Q: The target is a DUF4326 domain-containing protein from Enterobacterales: MNNLLVIYHEDFLCYEKLKRKIKNITINMDDFKITTTHDKRGILLRLSTEITFELNIVKEVNLNDISHSIIFNCFNEYDEIITEIKEKNIPIRIINLKLAKAINIKGTTFGKGSSETYEYIGRGSKWGNPYSMYENGDDRDEVIRKFKYDFDFDKFLNVKKEDFIHLKGKKLGCFCNPQACHGDVIADYLNSLDDGE

The starting binder is a nanobody, numbered sequentially along its chain: EVQLVESGGGLVQPGGSLTLSCAASGSVSNINIMAWYRQAPGKKRELVAGIYDSGVAAYADSVKGRFTISRDNAKNSVYLQMNSLRAEDTAVYYCAVQKDSYTSRYHWGQGTLVTVSS

The predicted pose of the binder on its target:
């Protein structure tokens, strides 16, 4: 039985790209199972409703049981297991992703600027959350919910939803406290987009 | 050594509702996935809905918006609320669980028949 190791970065949200890549690697397999170490986004469980396979979530991968592998990689976080797979001569596909990630820049050298790899998205930027925890008694969940509503329905005065596409693949800096912020809404959207490849 | 007991199947009119229940007993530590599968006559067994211990759930496209999966981790139980039932939902429904281990295996119930008759 073919046993496909699938590992994806937990910020990866594009179901259609995951499905397309797995369909391509399994096109000539009559029966197979998928083994992974996590499915925190539920996209492999969702895939198992469309394609017949056994889904195995394991604490530790036994590479002797793996016939094929695909890694949806970002931030160089899988170098160790990629090396182990190659040393055992297991076929591997590495899909290199360009994921956006919200970061808290307090105490860092990141500024309020813009570059190819970084964008300030906090207060004062055109990407900022217009809702404040300090103005209307809103808690963090409420200001993020209000931002998400305006983001989803294109309600911002000075920026369109399509303008946020320029932020794809960037670190998104703000002074969020705690780390959850509107930047997570932006990153999740960008990381769900299908690049067609 | 996991035992699964399903209940709630039966005959129902189109547009009707049923709730399926499944309780796991025996070696129930580390149950990661709880799921409902179904098998209609002449068809392969298919996943209807699944849910992780975290509460993250997924549904087959054919049942989205009509079926809701939920679980009670304290009782090691999984539920499937089936609304707006259609003739094509007629099948034997199986409860299944997977434990989080090195040799993860699905454990299966005996099944409960759901018949949607027009």
């Amino acid at each position: 039985m073919n046993n496909l190791l699938v590992i994806y970065h937990e910020d990866f949200l594009c179901y259609e790209k995951l499905k397309r890549k797995i369909k391509n690697i399994t096109i000539n397999m009559d029966d197979f199972k998928i083994t992974t170490t996590h499915d925190k986004r539920g996209i492999l469980l969702r895939l198992s409703t469309e394609i017949t396979f056994e889904l195995n979530i394991v604490k530790e991968v036994n590479l002797n049981d793996i016939s094929h592998s695909i890694i949806f990689n970002c931030f160089n976080e899988y170098d160790e297991i990629i090396t182990e797979i190659k040393e055992k001569n297991i076929p591997i596909r590495i899909i290199n992703l360009k994921l956006a990630k919200a970061i808290n820049i307090k105490g860092t050298t990141f500024g309020k600027g813009s570059s190819e790899t970084y964008e300030y998205i906090g207060r004062g930027s055109k990407w900022g959350n217009p809702y404040s925890m300090y103005e209307n008694g809103d808690d963090r969940d409420e200001v993020i919910r209000k931002f998400k509503y305006d983001f989803d329905f294109d309600k911002f005065l000075n920026v369109k939803k399509e303008d946020f596409i320029h932020l794809k693949g960037k670190k998104l800096g703000c002074f969020c406290n705690p780390q959850a912020c509107h930047g997570d809404v932006i990153a999740d959207y960008l990381n769900s987009l299908d690049d067609g490849e | 050594e996991v035992q699964l007991v399903e209940s709630g199947g039966g005959l129902v009119q189109p547009g009707g509702s049923l709730t399926l229940s499944c309780a796991a007993s025996g070696s129930v530590s580390n149950i990661n996935i709880m799921a409902w599968y179904r098998q209609a006559p002449g068809k392969k067994r298919e996943l209807v809905a699944g849910i992780y211990d975290s509460g993250v759930a997924a549904y087959a496209d054919s049942v989205k918006g009509r079926f809701t999966i939920s679980r009670d981790n304290a009782k090691n139980s999984v539920y499937l609320q089936m609304n707006s039932l259609r003739a094509e939902d007629t099948a034997v429904y199986y409860c299944a669980v997977q434990k989080d281990s090195y040799t993860s295996r699905y454990h299966w119930g005996q099944g409960t028949l759901v018949t949607v008759s027009s």

A: None of these binders has been made or tested, so every structure and outcome is a prediction.

Q: What is the expected effect of changing the binder's Ala58 to Asp and Ser101 to Thr?

A: Binding is expected to fall sharply. Ala58, in CDR2, rests against target Leu45 and Arg46, while Ser101, in CDR3, only grazes the target. The variant has no reliable pose, perhaps because a charge sits poorly beside that leucine. The starting design remains the template.

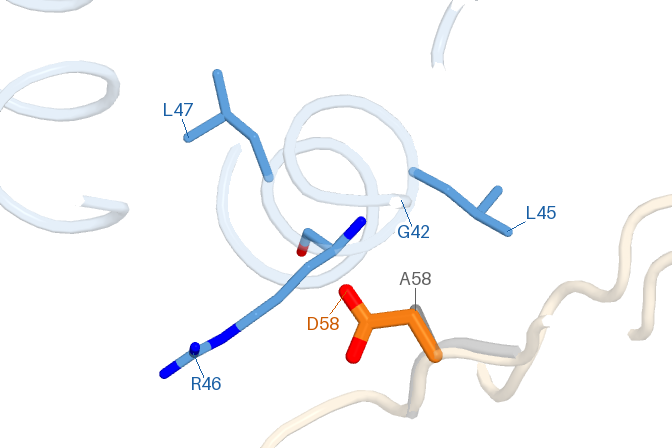
Ala58 to Asp is overlaid on the template's pose, with the old side chain gray, the new one orange and target residues, including Leu45 and Arg46, blue. Throughout, dashed lines are the polar contacts of just the one model drawn; the discussion ignores those that don't recur across predictions.

Q: Would Tyr52 to Lys with Asp100 to Lys hurt the binder's grip?

A: Yes, predicted binding is far weaker, with no dependable pose. Tyr52, in CDR2, hydrogen-bonds to target Asp39 and lies against Leu45 and Ile57. Losing its ring may be costly, as may a positive charge where CDR3's Asp100 meets target Lys59.

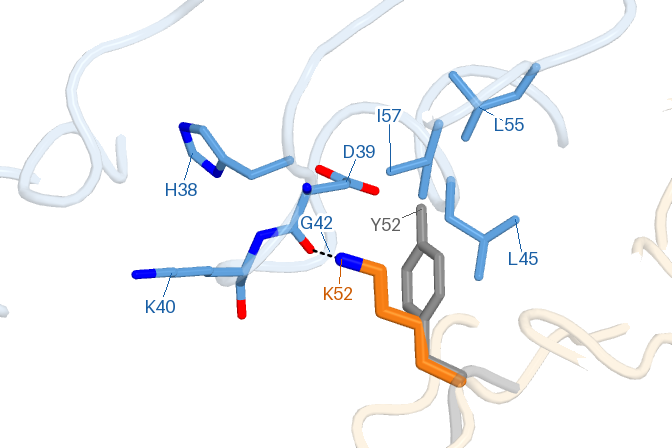
Tyr52 to Lys is shown with target Asp39, Leu45 and Ile57.

Q: How would you describe the impact of Ile51 to Tyr with Ser104 to Asp?

A: Strongly negative, the predictions say. Ile51 in CDR2 just brushes target Leu45, and Ser104 in CDR3 leans on target Asn56. The variant cannot be placed reliably, so the cause is unclear.

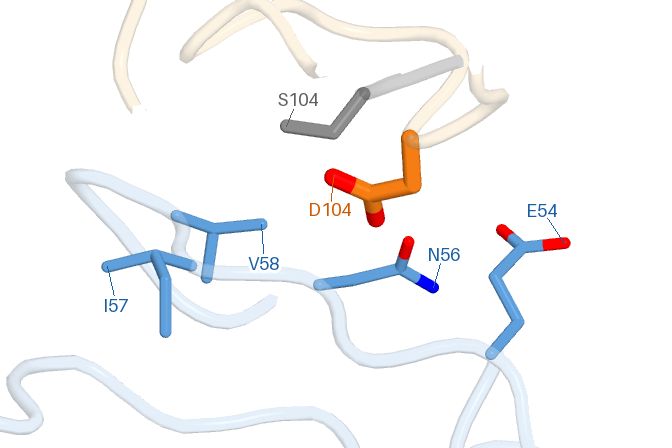
Ser104 to Asp is overlaid on the template's pose near target Asn56.

Q: What should Gln98 to Met do?

A: It is expected to diminish binding greatly, leaving no convincing pose. Gln98, in CDR3, hydrogen-bonds to target Asn56 and the backbone of Leu55 and Ile57. Methionine is similar in size but lacks the amide, which probably explains the loss.

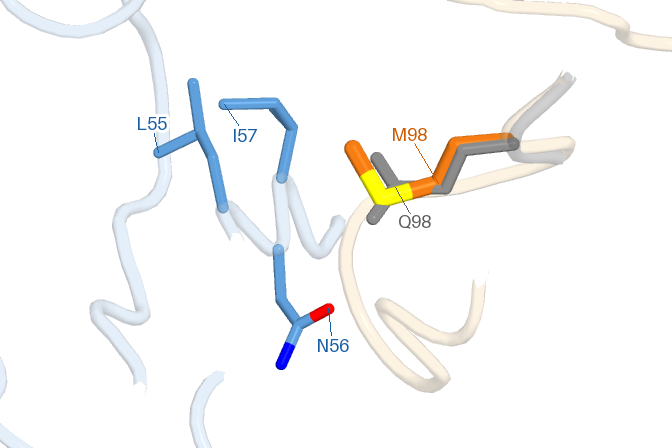
Gln98 to Met is overlaid on the template's pose beside target Leu55, Asn56 and Ile57.

Q: Would Asn32 to Thr with Tyr52 to Pro weaken binding?

A: Yes, severely in the prediction, and no clear pose emerges. Asn32, in CDR1, hardly reaches target Ile57. The likelier cause is proline, which removes the binder's aromatic ring and hydroxyl at 52 and constrains its backbone.

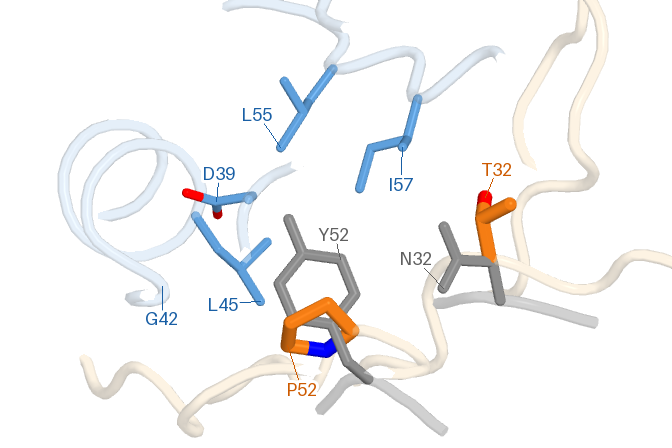
Tyr52 to Pro and Asn32 to Thr appear with target Asp39, Leu45 and Ile57.

Q: What is the impact of Val56 to Tyr with Ser101 to Gly?

A: Negative, as modelled. Valine in CDR2 only skims the target, whereas tyrosine presses against target Gly42 and Leu45 and hydrogen-bonds to the Gly42 backbone. Binder position 101 stays in light contact. These contacts don't explain the decline, though glycine might loosen CDR3.

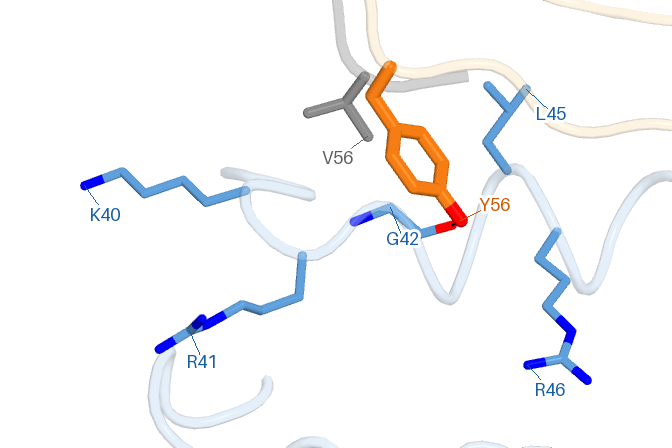
Val56 to Tyr is shown with target Gly42 and Leu45.

Q: What do you expect from Tyr52 to Trp with Tyr59 to Thr?

A: Much weaker predicted binding, without a trustworthy pose. Tryptophan may fit poorly where Tyr52 reaches target Asp39. Binder Tyr59, in CDR2, has a backbone hydrogen bond with target Thr49, and this round cannot separate the two substitutions.

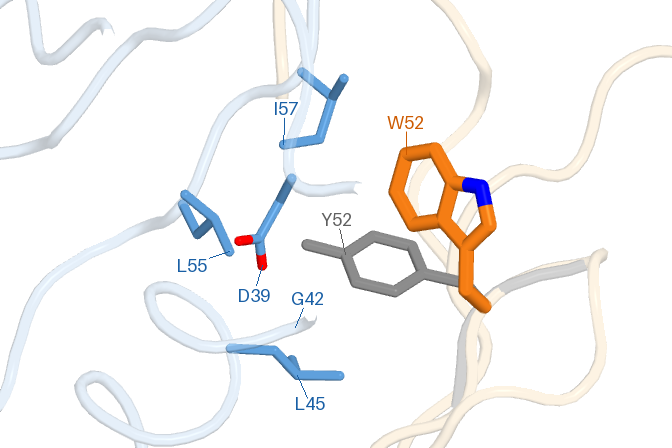
Tyr52 to Trp is overlaid on the template's pose near target Asp39, Leu45 and Ile57.

Q: Would Ile51 to Arg with Val56 to Thr hurt the grip?

A: Yes, computed binding drops steeply. Both original CDR2 residues touch the target only lightly, and the variant's placement is uncertain, so contacts offer little explanation. Arginine might disturb the binder's own packing.

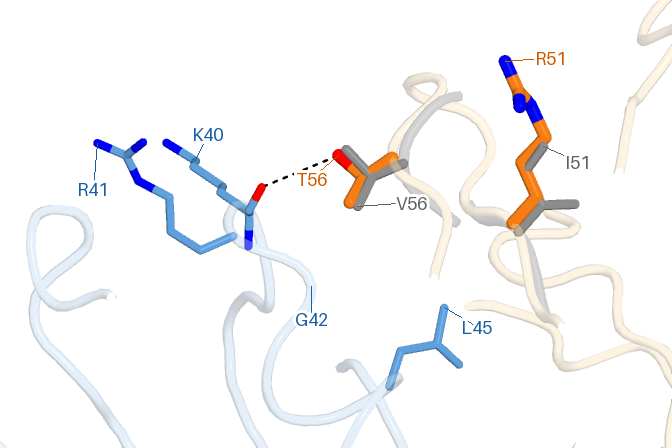
Val56 to Thr and Ile51 to Arg appear with target Lys40, Arg41, Gly42 and Leu45.

Q: How would you describe Tyr52 to Val with Asp100 to Tyr?

A: Negative, by prediction, with no reliable pose. Valine cannot supply tyrosine's hydrogen bond to target Asp39, which may contribute. The effect of replacing the aspartate beside target Lys59 is unresolved.

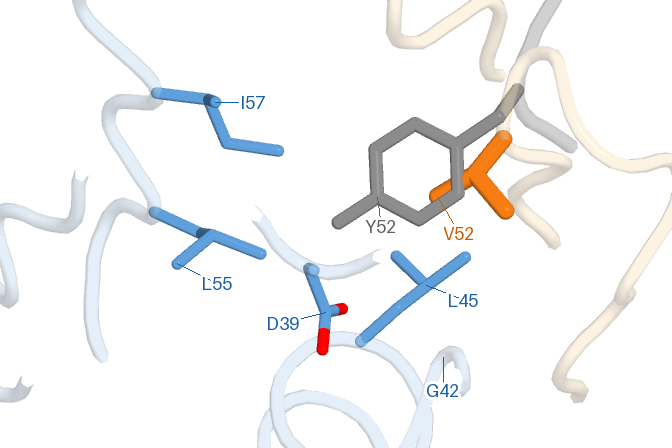
Tyr52 to Val is shown with target Asp39, Leu45 and Ile57.

Q: What is the expected effect of Ala58 to Glu?

A: Binding is expected to diminish greatly, and the pose becomes uncertain. Target Arg46 might seem a good partner for an acid, but alanine sits against the helix carrying it and Leu45. Together with the aspartate round, this suggests a spot suited to something small and uncharged.

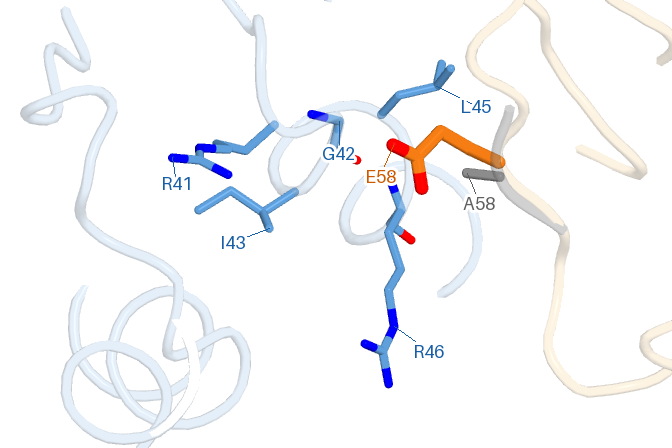
Ala58 to Glu is overlaid on the template's pose beside target Leu45 and Arg46.

Q: Would Gly50 to Lys with Asp100 to Tyr weaken binding?

A: Yes, the predicted loss is large, with no settled pose. Gly50, in CDR2, grazes target Leu45, where a long, charged side chain may not fit. Replacing the binder's Asp100 beside target Lys59 could also matter.

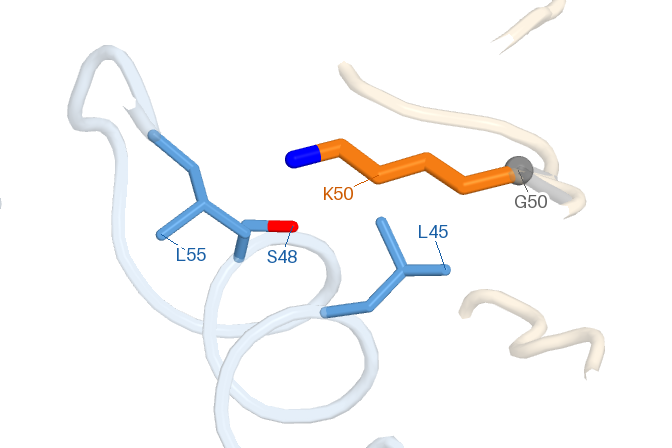
Gly50 to Lys is overlaid on the template's pose near target Leu45, Ser48 and Leu55.

Q: What impact do Asn32 to Leu and Ser104 to Gly have?

A: A positive one, as predicted, and this variant becomes the template. Leucine settles against target Ile57, which asparagine hardly reaches, plausibly a better hydrophobic match. Glycine touches target Asn56 more lightly than serine does, while binder Tyr102 gains contact with target Lys59. Neither substitution can be credited alone.

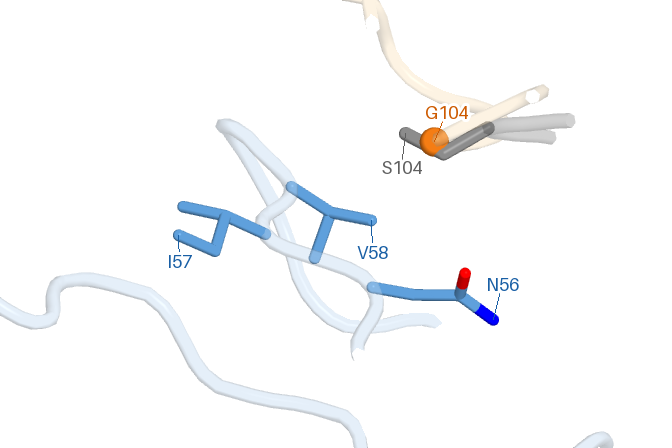
Ser104 to Gly is shown with target Asn56, Ile57 and Val58.

Q: What should Val56 to Glu do to this template?

A: It is expected to reduce binding sharply. Valine and glutamate both merely skim target Lys40, Arg41 and Gly42, and no salt bridge appears despite the nearby positive charges. The contacts leave the loss unexplained.

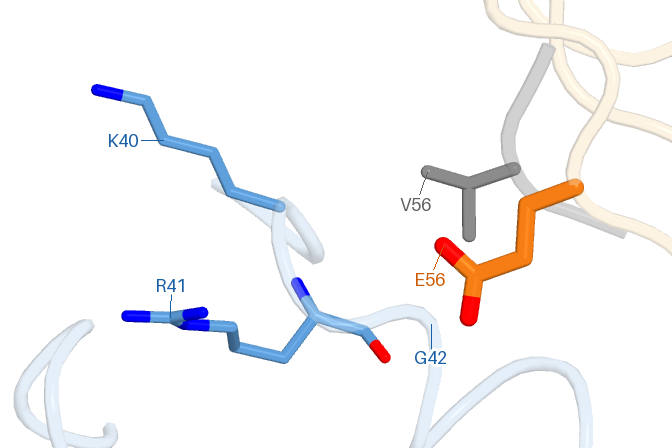
Val56 to Glu appears with target Lys40, Arg41 and Gly42.

Q: Would Tyr52 to Trp alone hurt the grip?

A: Yes, modelled binding is far weaker, with no dependable pose. An aromatic ring alone seems insufficient: tryptophan is bulkier beside target Leu45 and Ile57, and has no hydroxyl to offer Asp39.

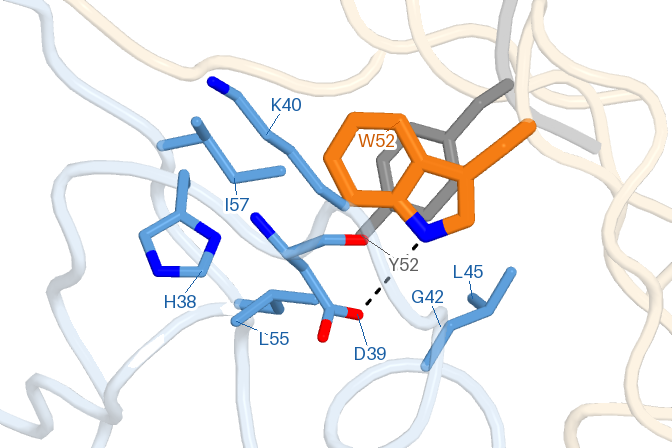
Tyr52 to Trp is shown with target Asp39, Leu45 and Ile57.

Q: How would you describe the impact of Tyr59 to Leu with Tyr106 to Phe?

A: Positive, according to the prediction, so both enter the template. At binder position 59, tyrosine by now only brushes target Thr49, as does leucine. Tyr106, in CDR3, lies against target Glu54 and Leu55 and hydrogen-bonds to the Leu55 backbone, whereas phenylalanine scarcely reaches Leu55. These lighter contacts don't account for the gain.

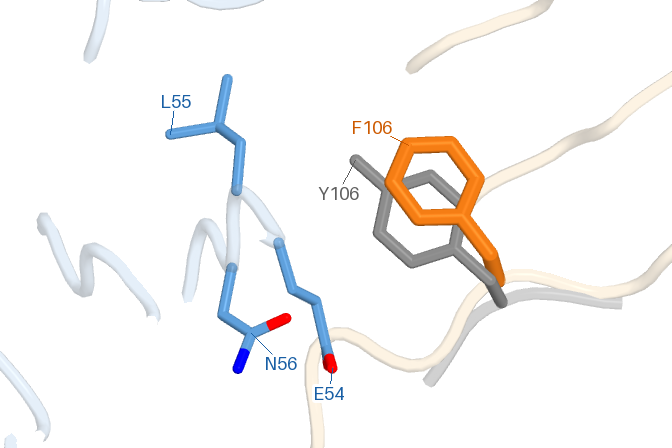
Tyr106 to Phe appears with target Glu54, Leu55 and Asn56.

Q: What do you expect from Tyr52 to His with Val56 to Thr?

A: A large fall in predicted binding. Histidine keeps the hydrogen bond to target Asp39 and the contact with Leu45, but loses tyrosine's packing against Asp39 and Ile57. Threonine, like valine, only skims the target. The hydrogen bond alone may be insufficient, though threonine could share the blame.

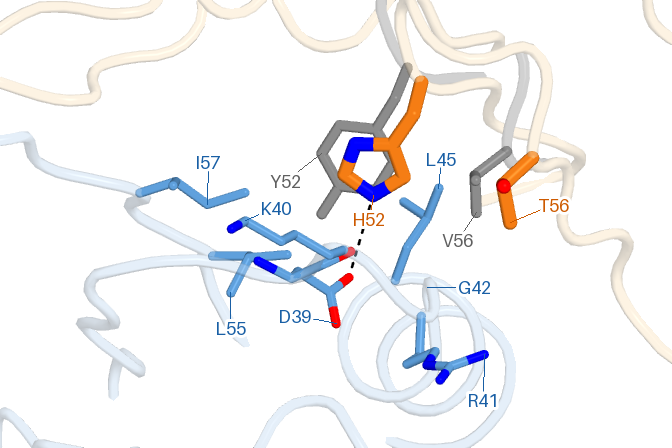
Tyr52 to His and Val56 to Thr are shown with target Asp39, Arg41, Leu45 and Ile57.

Q: Would Phe106 to Trp weaken binding?

A: No, it is predicted to improve it, and the substitution is kept. Unlike phenylalanine, tryptophan rests against target Glu54 and hydrogen-bonds to the Leu55 backbone, so its broad ring and NH donor probably suit this strand. Binder Gly104 also gains a backbone hydrogen bond with target Asn56.

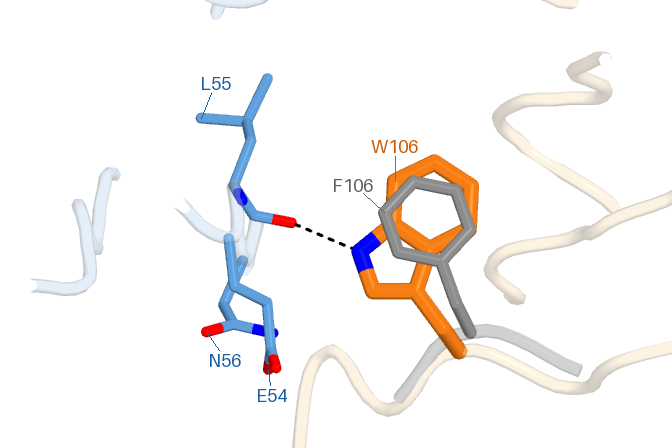
Phe106 to Trp appears with target Glu54, Leu55 and Asn56.

Q: Which design is best overall?

A: The one carrying Asn32 to Leu, Tyr59 to Leu, Ser104 to Gly and Tyr106 to Trp. Its predicted binding is far better than the starting design's, and its interface is modelled with confidence.

Its sequence is: EVQLVESGGGLVQPGGSLTLSCAASGSVSNILIMAWYRQAPGKKRELVAGIYDSGVAALADSVKGRFTISRDNAKNSVYLQMNSLRAEDTAVYYCAVQKDSYTGRWHWGQGTLVTVSS

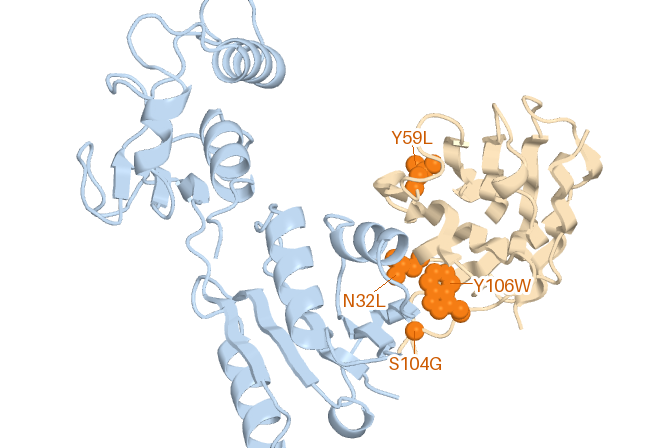
The whole complex shows the target in pale blue, the binder in pale orange and the side chains that differ from the start as orange spheres.

Q: What does this target want from a binder?

A: The predictions favor a binder that covers the target's helix around Leu45 and hydrogen-bonds along its strand from Glu54 to Val58. On the binder, they favor tyrosine at 52, combining a bond to target Asp39 with hydrophobic packing, small alanine at 58 against the helix, and glutamine's amide at 98 for the strand's backbone. At 106, tryptophan is preferred to phenylalanine.

The binder's Leu32, Gly104 and Leu59 belong to favored pairs, though none is assessed alone. Further contacts come from binder Tyr102 against target Lys59 and Glu60, framework Leu47 against target Ser48 and Thr49, and a salt bridge from framework Lys44 to target Asp31.

The predictions disfavor replacing the binder's Tyr52 or Gln98, and placing acids at 56 or 58, even with positive target residues nearby. Bulky or charged replacements at 50 and 51 also look unfavorable, although that evidence comes only from paired substitutions.